Designing a minibinder against a DUF5064 protein

The target is a DUF5064 domain-containing protein from Pseudomonadales, and the sequence shown may be just one domain of it. Its binding site spans strands, helices and nearby loops, mixing hydrophobic side chains with charged ones.

Target sequence: MFKPGRLSRVHFPHGCSRQHFACDIEYSVHNDPDSGQVLQVSMRGEVDGKPFSEEFELHRDIAYNVFSRVARIAVRHGLCLPGGPVLHGRADYDAMFADIRNKLSLTADEPLPW

Starting binder, 82 residues: SSEYYNAVRFVARFALLFFLDQGVTEDAQRRVIRFLEEFVEEDVQDPKLRRLAERFIRRLKASPPEEATELFFEFIEELRQQ

Predicted structure:
Amino acid sequence: MFKPGRLSRVHFPHGCSRQHFACDIEYSVHNDPDSGQVLQVSMRGEVDGKPFSEEFELHRDIAYNVFSRVARIAVRHGLCLPGGPVLHGRADYDAMFADIRNKLSLTADEPLPW
Amino acid sequence: SSEYYNAVRFVARFALLFFLDQGVTEDAQRRVIRFLEEFVEEDVQDPKLRRLAERFIRRLKASPPEEATELFFEFIEELRQQ
Repeated sequence: MFKPGRLSRVHFPHGCSRQHFACDIEYSVHNDPDSGQVLQVSMRGEVDGKPFSEEFELHRDIAYNVFSRVARIAVRHGLCLPGGPVLHGRADYDAMFADIRNKLSLTADEPLPW
Repeated sequence: SSEYYNAVRFVARFALLFFLDQGVTEDAQRRVIRFLEEFVEEDVQDPKLRRLAERFIRRLKASPPEEATELFFEFIEELRQQ
């Protein structure tokens, strides 16, 4: 299930040929005084009960390039298509990639209360 | 640590999620391998990182789909230790 800044995927199929997994991806863009925009990502979950946790940051230019390439290459190999529903959870990945691109493309502006 | 190592760990995690969402099949594995091959070809310039990624891809090609998940976990952990 996608919502801005977060993607959650859960798959608990019956059958020995499929694996159970849960993954929660949280991401945000922050302004670093020295470096500008930084994408921060946290990925946590499990596959067949084996837990994982990843946390990392990518500066804006690297983040934008990496996510643009991941999305493009995934489309080319039929894993993920922009705007098209195909398989379970695929639209959620497309939405997350679009949200990340949008957040990296925007100047982070908050009106100051004064 | 290098942002490139972070980026490759992230890509490997996404590749695993794409694979699991497709149903842990030979076709899904083949598509994910082609995805990884193209990413490595286009974006991985560091010789050590490229060698690690290419070795991982060879291991994936030699494994049945049921064993792929463990290979992903091993690769991602190996990258963390660099």

All structures and binding effects here are model predictions, and experiments might show something different. Each step changes the binder and compares it with the baseline, the best design so far. Changes carry forward only when they make a new baseline.

Q: Is Asp21Glu a favourable change for binding the target?

A: Yes, it is predicted to be favourable, and it makes the new baseline. In binder helix 1, Asp21 forms a salt bridge with target Arg9, touches target Phe21 and hydrogen-bonds to target Tyr93. Glutamate keeps all this and also rests against the Tyr93 ring, so its extra methylene probably improves the fit.

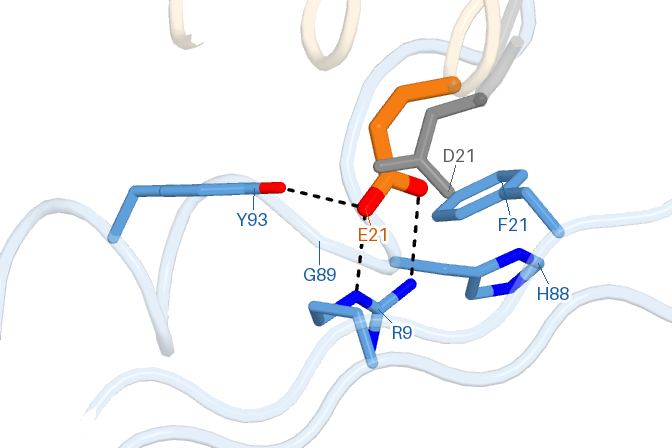
Asp21Glu, with the old side chain gray, the new one orange, and target residues including Arg9, Phe21 and Tyr93 blue. These views use one predicted model apiece and draw its polar contacts as dashes; some don't hold up in repeat predictions, and the text doesn't count them.

Q: Does Glu70Asp rate as positive, negative or null for affinity?

A: Null, most likely, by prediction. Glu70 in binder helix 4 has no lasting target contact, while aspartate pairs with target Lys50. Such a salt bridge may barely repay the cost of shedding water.

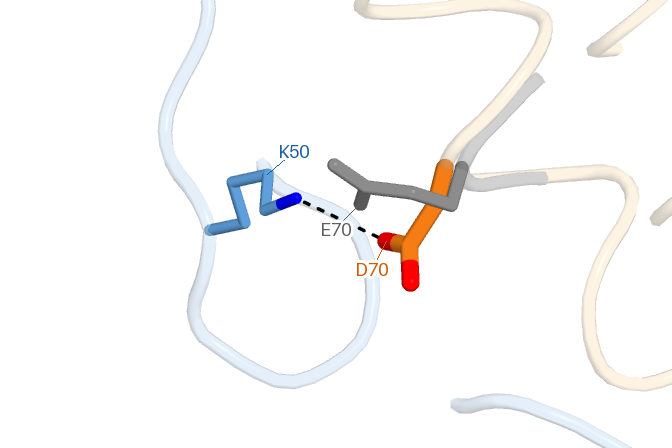
Glu70Asp beside target Lys50.

Q: Do Glu21Tyr and Phe73Glu leave the target bound more firmly than the baseline does?

A: No, far less firmly, the prediction says. The variant cannot be placed reliably, so its contacts are unknown. It gives up the carboxylate that pairs with target Arg9 and the helix 4 ring that lies against target Val47, Lys50 and Phe52. Either loss could matter.

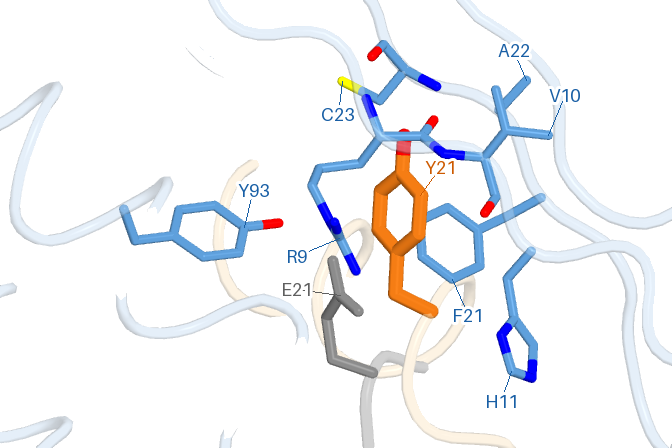
Glu21Tyr laid onto the baseline's pose, near target Arg9, Phe21 and Tyr93.

Q: Do Phe39Tyr and Phe73Asp make the binder–target association less stable?

A: No, computed stability is about the same. In binder helix 2, Tyr39 keeps the contact with target Ile73 and adds target Arg69. Binder Asp73 trades ring packing for a salt bridge with target Lys50. Tolerating an acid here hints that position 21 is the larger problem in the previous step.

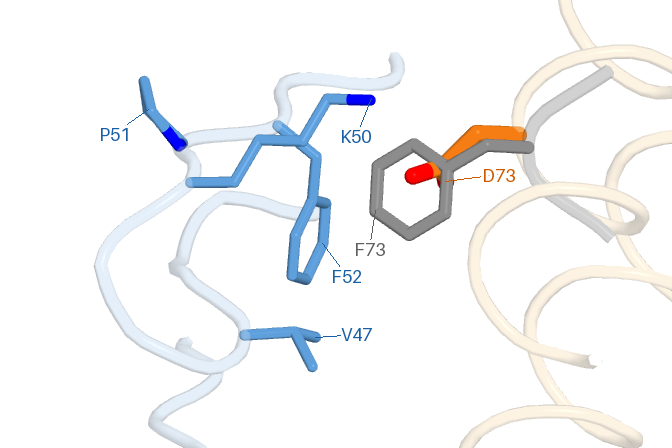
Phe73Asp near target Val47, Lys50 and Phe52.

Q: Could you say whether Arg9Val with Leu20Tyr favours binding?

A: The pair is predicted to be neutral. In helix 1, Val9 still touches target Glu54 but loses the salt bridge. Tyr20 keeps leucine's partners and adds a hydrogen bond to target Asp48, while binder Thr69 loses its bond to target Gln19. Gains and losses may cancel.

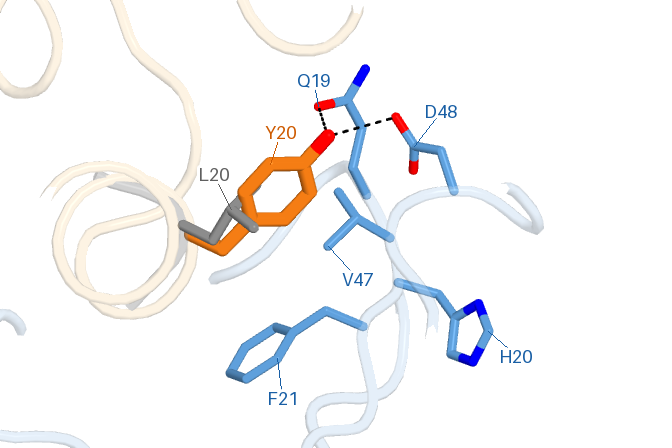
Leu20Tyr among target Gln19, Phe21, Val47 and Asp48.

Q: How would you rate Glu3Leu with Glu21Trp for affinity?

A: Negative, with a large predicted loss. Early in helix 1, Leu3 keeps target Ile62 but loses target Leu58 and the hydrogen bond to the target's His59 backbone. Trp21 lies against target Phe21, Val86 and Tyr93, without glutamate's salt bridge or hydrogen bond. Hydrophobic bulk seems a poor substitute for these polar links, though neither change is tested alone.

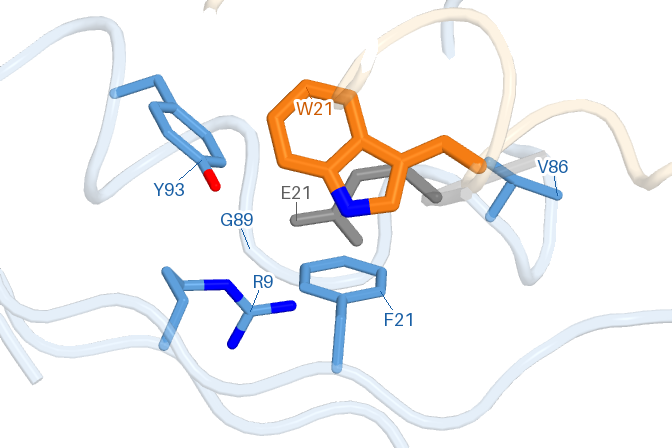
Glu21Trp near target Arg9, Phe21, Val86 and Tyr93.

Q: Is the target held more firmly with Arg13Tyr and Phe14Met?

A: Yes, more firmly in the model, and both helix 1 changes join the baseline. Like arginine, Tyr13 touches target Met43, Phe52 and Glu54, but a hydrogen bond to Glu54 replaces the salt bridge. Met14 keeps target Tyr93, Met96 and Phe97 while dropping Ile25, Met43 and Phe67. The contacts alone do not explain the gain, although a ring at 13 and a flexible chain at 14 may fit more comfortably.

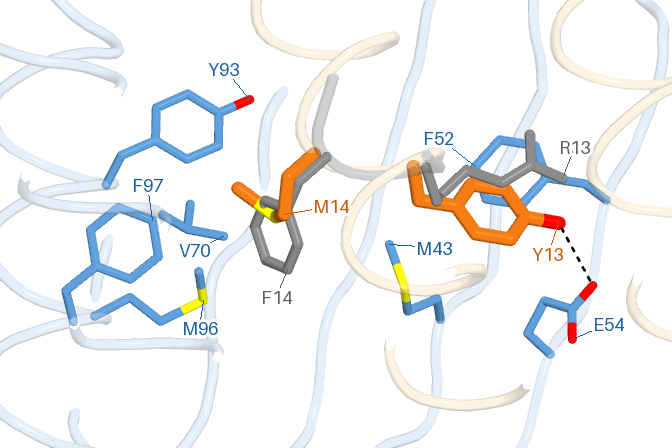
Arg13Tyr and Phe14Met with target Met43, Phe52, Glu54, Tyr93 and Phe97.

Q: Does Tyr4Asp make the association less stable?

A: No, predicted stability is about the same. Tyr4 in binder helix 1 touches target Ile62, whereas aspartate finds no consistent partner. That contact apparently contributes little.

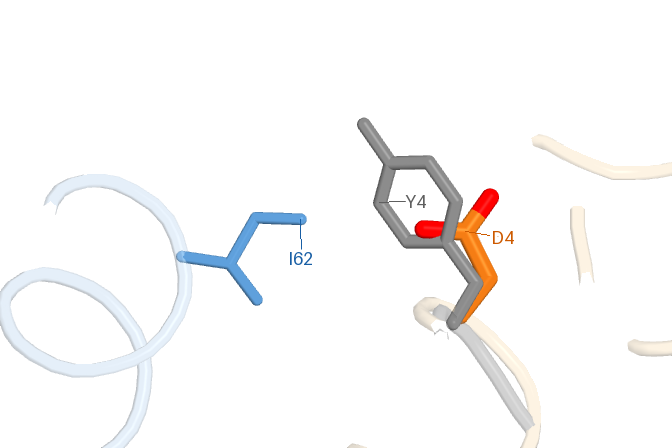
Tyr4Asp near target Ile62.

Q: Are Phe35Val and Phe39Tyr favourable together?

A: They are predicted to be neither favourable nor harmful. In binder helix 2, Phe35 covers target Val70, Ile73, Ala74 and Leu79, of which valine reaches only Ile73. Either ring at binder position 39 touches target Arg69. Elsewhere, binder Phe10 gains target Val66 and binder Asp43 hydrogen-bonds to target Asn65, perhaps compensating.

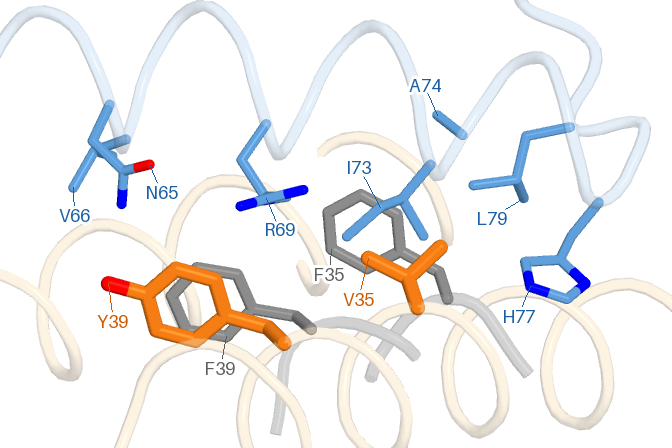
Phe35Val and Phe39Tyr with target Arg69, Ile73, Ala74 and Leu79.

Q: Is Leu17Tyr with Thr69Leu positive, negative or null for affinity?

A: Negative, most likely, as modelled. In helix 1, Tyr17 loses leucine's contact with target Phe21 and reaches target Ile25, Met43 and Phe52. In helix 4, Leu69 loses threonine's hydrogen bond to target Gln19 and its contact with target Val47. The cost may come from those losses or from placing a hydroxyl among hydrophobic residues.

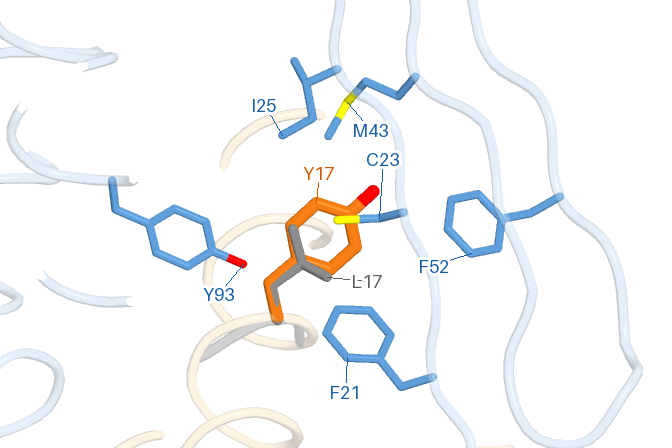
Leu17Tyr among target Phe21, Cys23, Ile25, Met43 and Phe52.

Q: Would Arg9Lys and Glu38Asp leave the target more firmly bound?

A: No, just as firmly, by prediction. Both preserve charge. Binder Lys9 retains the salt bridge to target Glu54, and Asp38 in helix 2 retains the bridge to target Arg76 and the hydrogen bond to target His77. Exact length seems unimportant here.

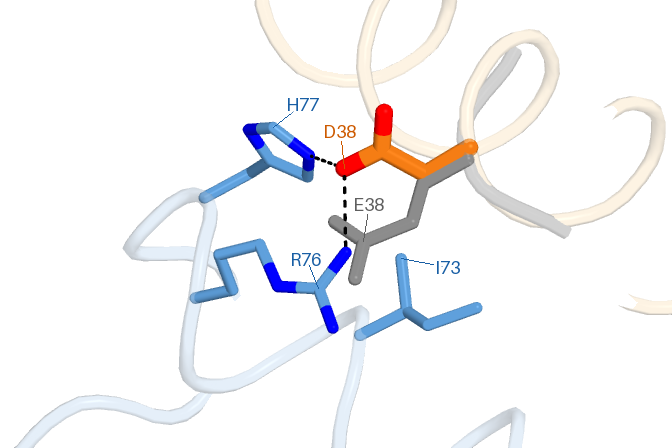
Glu38Asp beside target Ile73, Arg76 and His77.

Q: Do Ala7Val and Arg31Ser destabilize the complex?

A: No, modelled stability is about the same. In helix 1, Val7 settles against target Leu58 and Val66, which alanine only grazes. In helix 2, Ser31 loses arginine's hydrogen bond to the target's Gly78 backbone. The effects may be small or may offset each other.

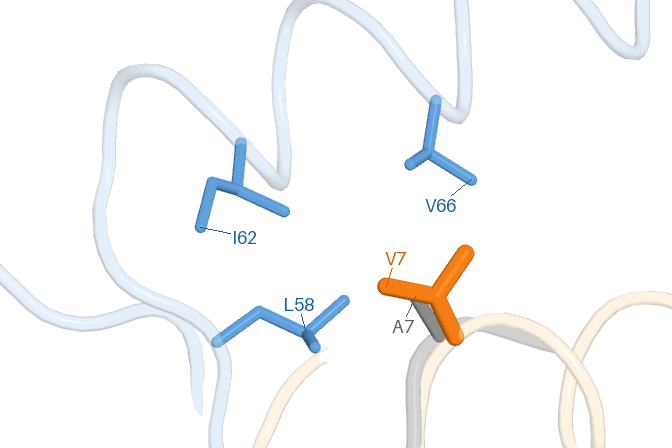
Ala7Val near target Leu58, Ile62 and Val66.

Q: Is Val24His with Phe73Leu favourable for binding?

A: No, the prediction is unfavourable. In the binder loop after helix 1, His24 still touches target Arg18 and Gln19 but loses valine's packing and backbone hydrogen bond with target Ser17. Leu73 loses hold of target Val47 and Phe52. Since an earlier step tolerates removing that ring, the loop change may matter more, but it is not isolated.

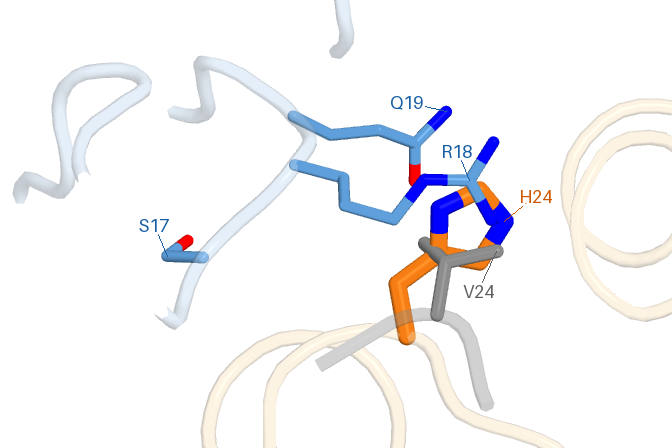
Val24His beside target Ser17, Arg18 and Gln19.

Q: How do Leu17Phe and Phe73Trp rate for affinity?

A: Null is the computed result. Phe17 keeps leucine's partners and adds target Ile25, Met43 and Phe52, and Trp73 adds target Lys50. However, binder Met14 loses target Tyr93 and Met96, so added bulk may merely redistribute the packing.

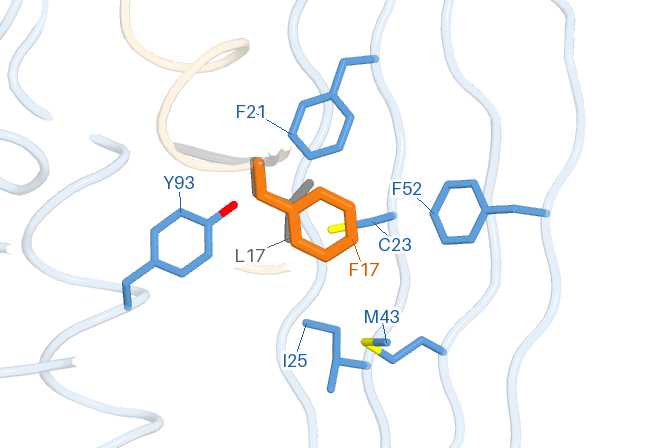
Leu17Phe among target Phe21, Ile25, Met43, Phe52 and Tyr93.

Q: With Gln22Leu and Phe73Tyr, is the target bound more firmly than by the baseline?

A: No, it is predicted to be bound about as firmly. At the end of helix 1, Leu22 exchanges a backbone hydrogen bond with target Arg18 for contact with target Leu79. Tyr73 keeps the ring contacts and hydrogen-bonds to the target's Lys50 backbone, while binder Arg31 loses its bond to target Gly78. The trade appears even.

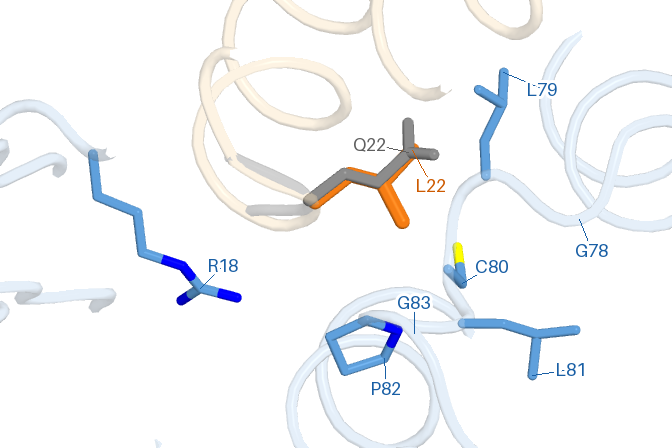
Gln22Leu near target Arg18, Gly78 and Leu79.

Q: Do Phe10Leu and Asp43Trp make the association less stable?

A: No, it is predicted to become more stable, and both changes join the baseline. In helix 1, Leu10 keeps target Phe56 and Phe67 but releases Val41 and Met43. In helix 2, Trp43 gives up the salt bridge to target Arg69, still leans on that residue, and adds target Val66. Binder Arg9 and Tyr13 now reach target Phe56, and binder Val11 reaches target Val70. The smaller leucine may let its helix settle while tryptophan covers more nonpolar surface, but their shares cannot be separated.

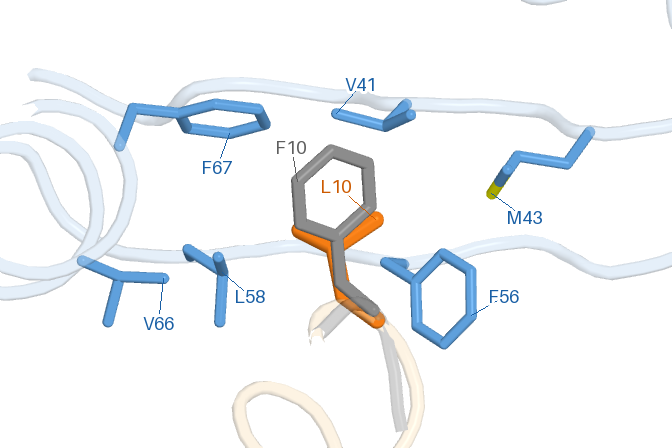
Phe10Leu among target Val41, Met43, Phe56 and Phe67.

The best design of the series carries Phe10Leu, Arg13Tyr, Phe14Met, Asp21Glu and Asp43Trp, and its predicted binding ranks far above the start.

Final sequence: SSEYYNAVRLVAYMALLFFLEQGVTEDAQRRVIRFLEEFVEEWVQDPKLRRLAERFIRRLKASPPEEATELFFEFIEELRQQ

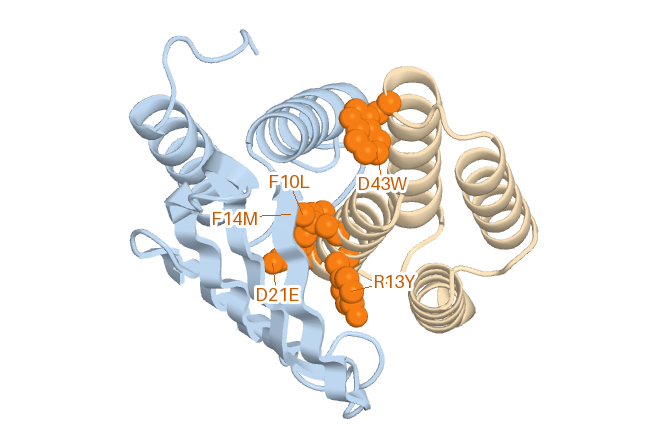
The whole final complex, with the target pale blue, the binder pale orange, and side chains that differ from the start as orange spheres.

The predictions favour a hydrophobic face on binder helix 1, made of Leu10, Tyr13, Met14, Leu17, Phe18 and Leu20, against target residues including Phe21, Phe52, Phe56, Tyr93 and Phe97. The clearest single preference is glutamate at binder position 21, linking target Arg9 and Tyr93. On helix 2, the favoured design sets aromatic residues at 35, 39 and 43 against the target helix around Val66 to Ala74, and acids at 38 and 42 against its arginines. Binder positions 4, 9, 35, 70 and 73 appear more forgiving, though most are varied only in pairs.

The predictions argue against aromatic residues at binder position 21, and against pairing Tyr17 with Leu69 or His24 with Leu73, with each warning resting on combined changes. Overall, they favour well-fitted hydrophobic side chains beside an intact Glu21 anchor over simply adding contacts.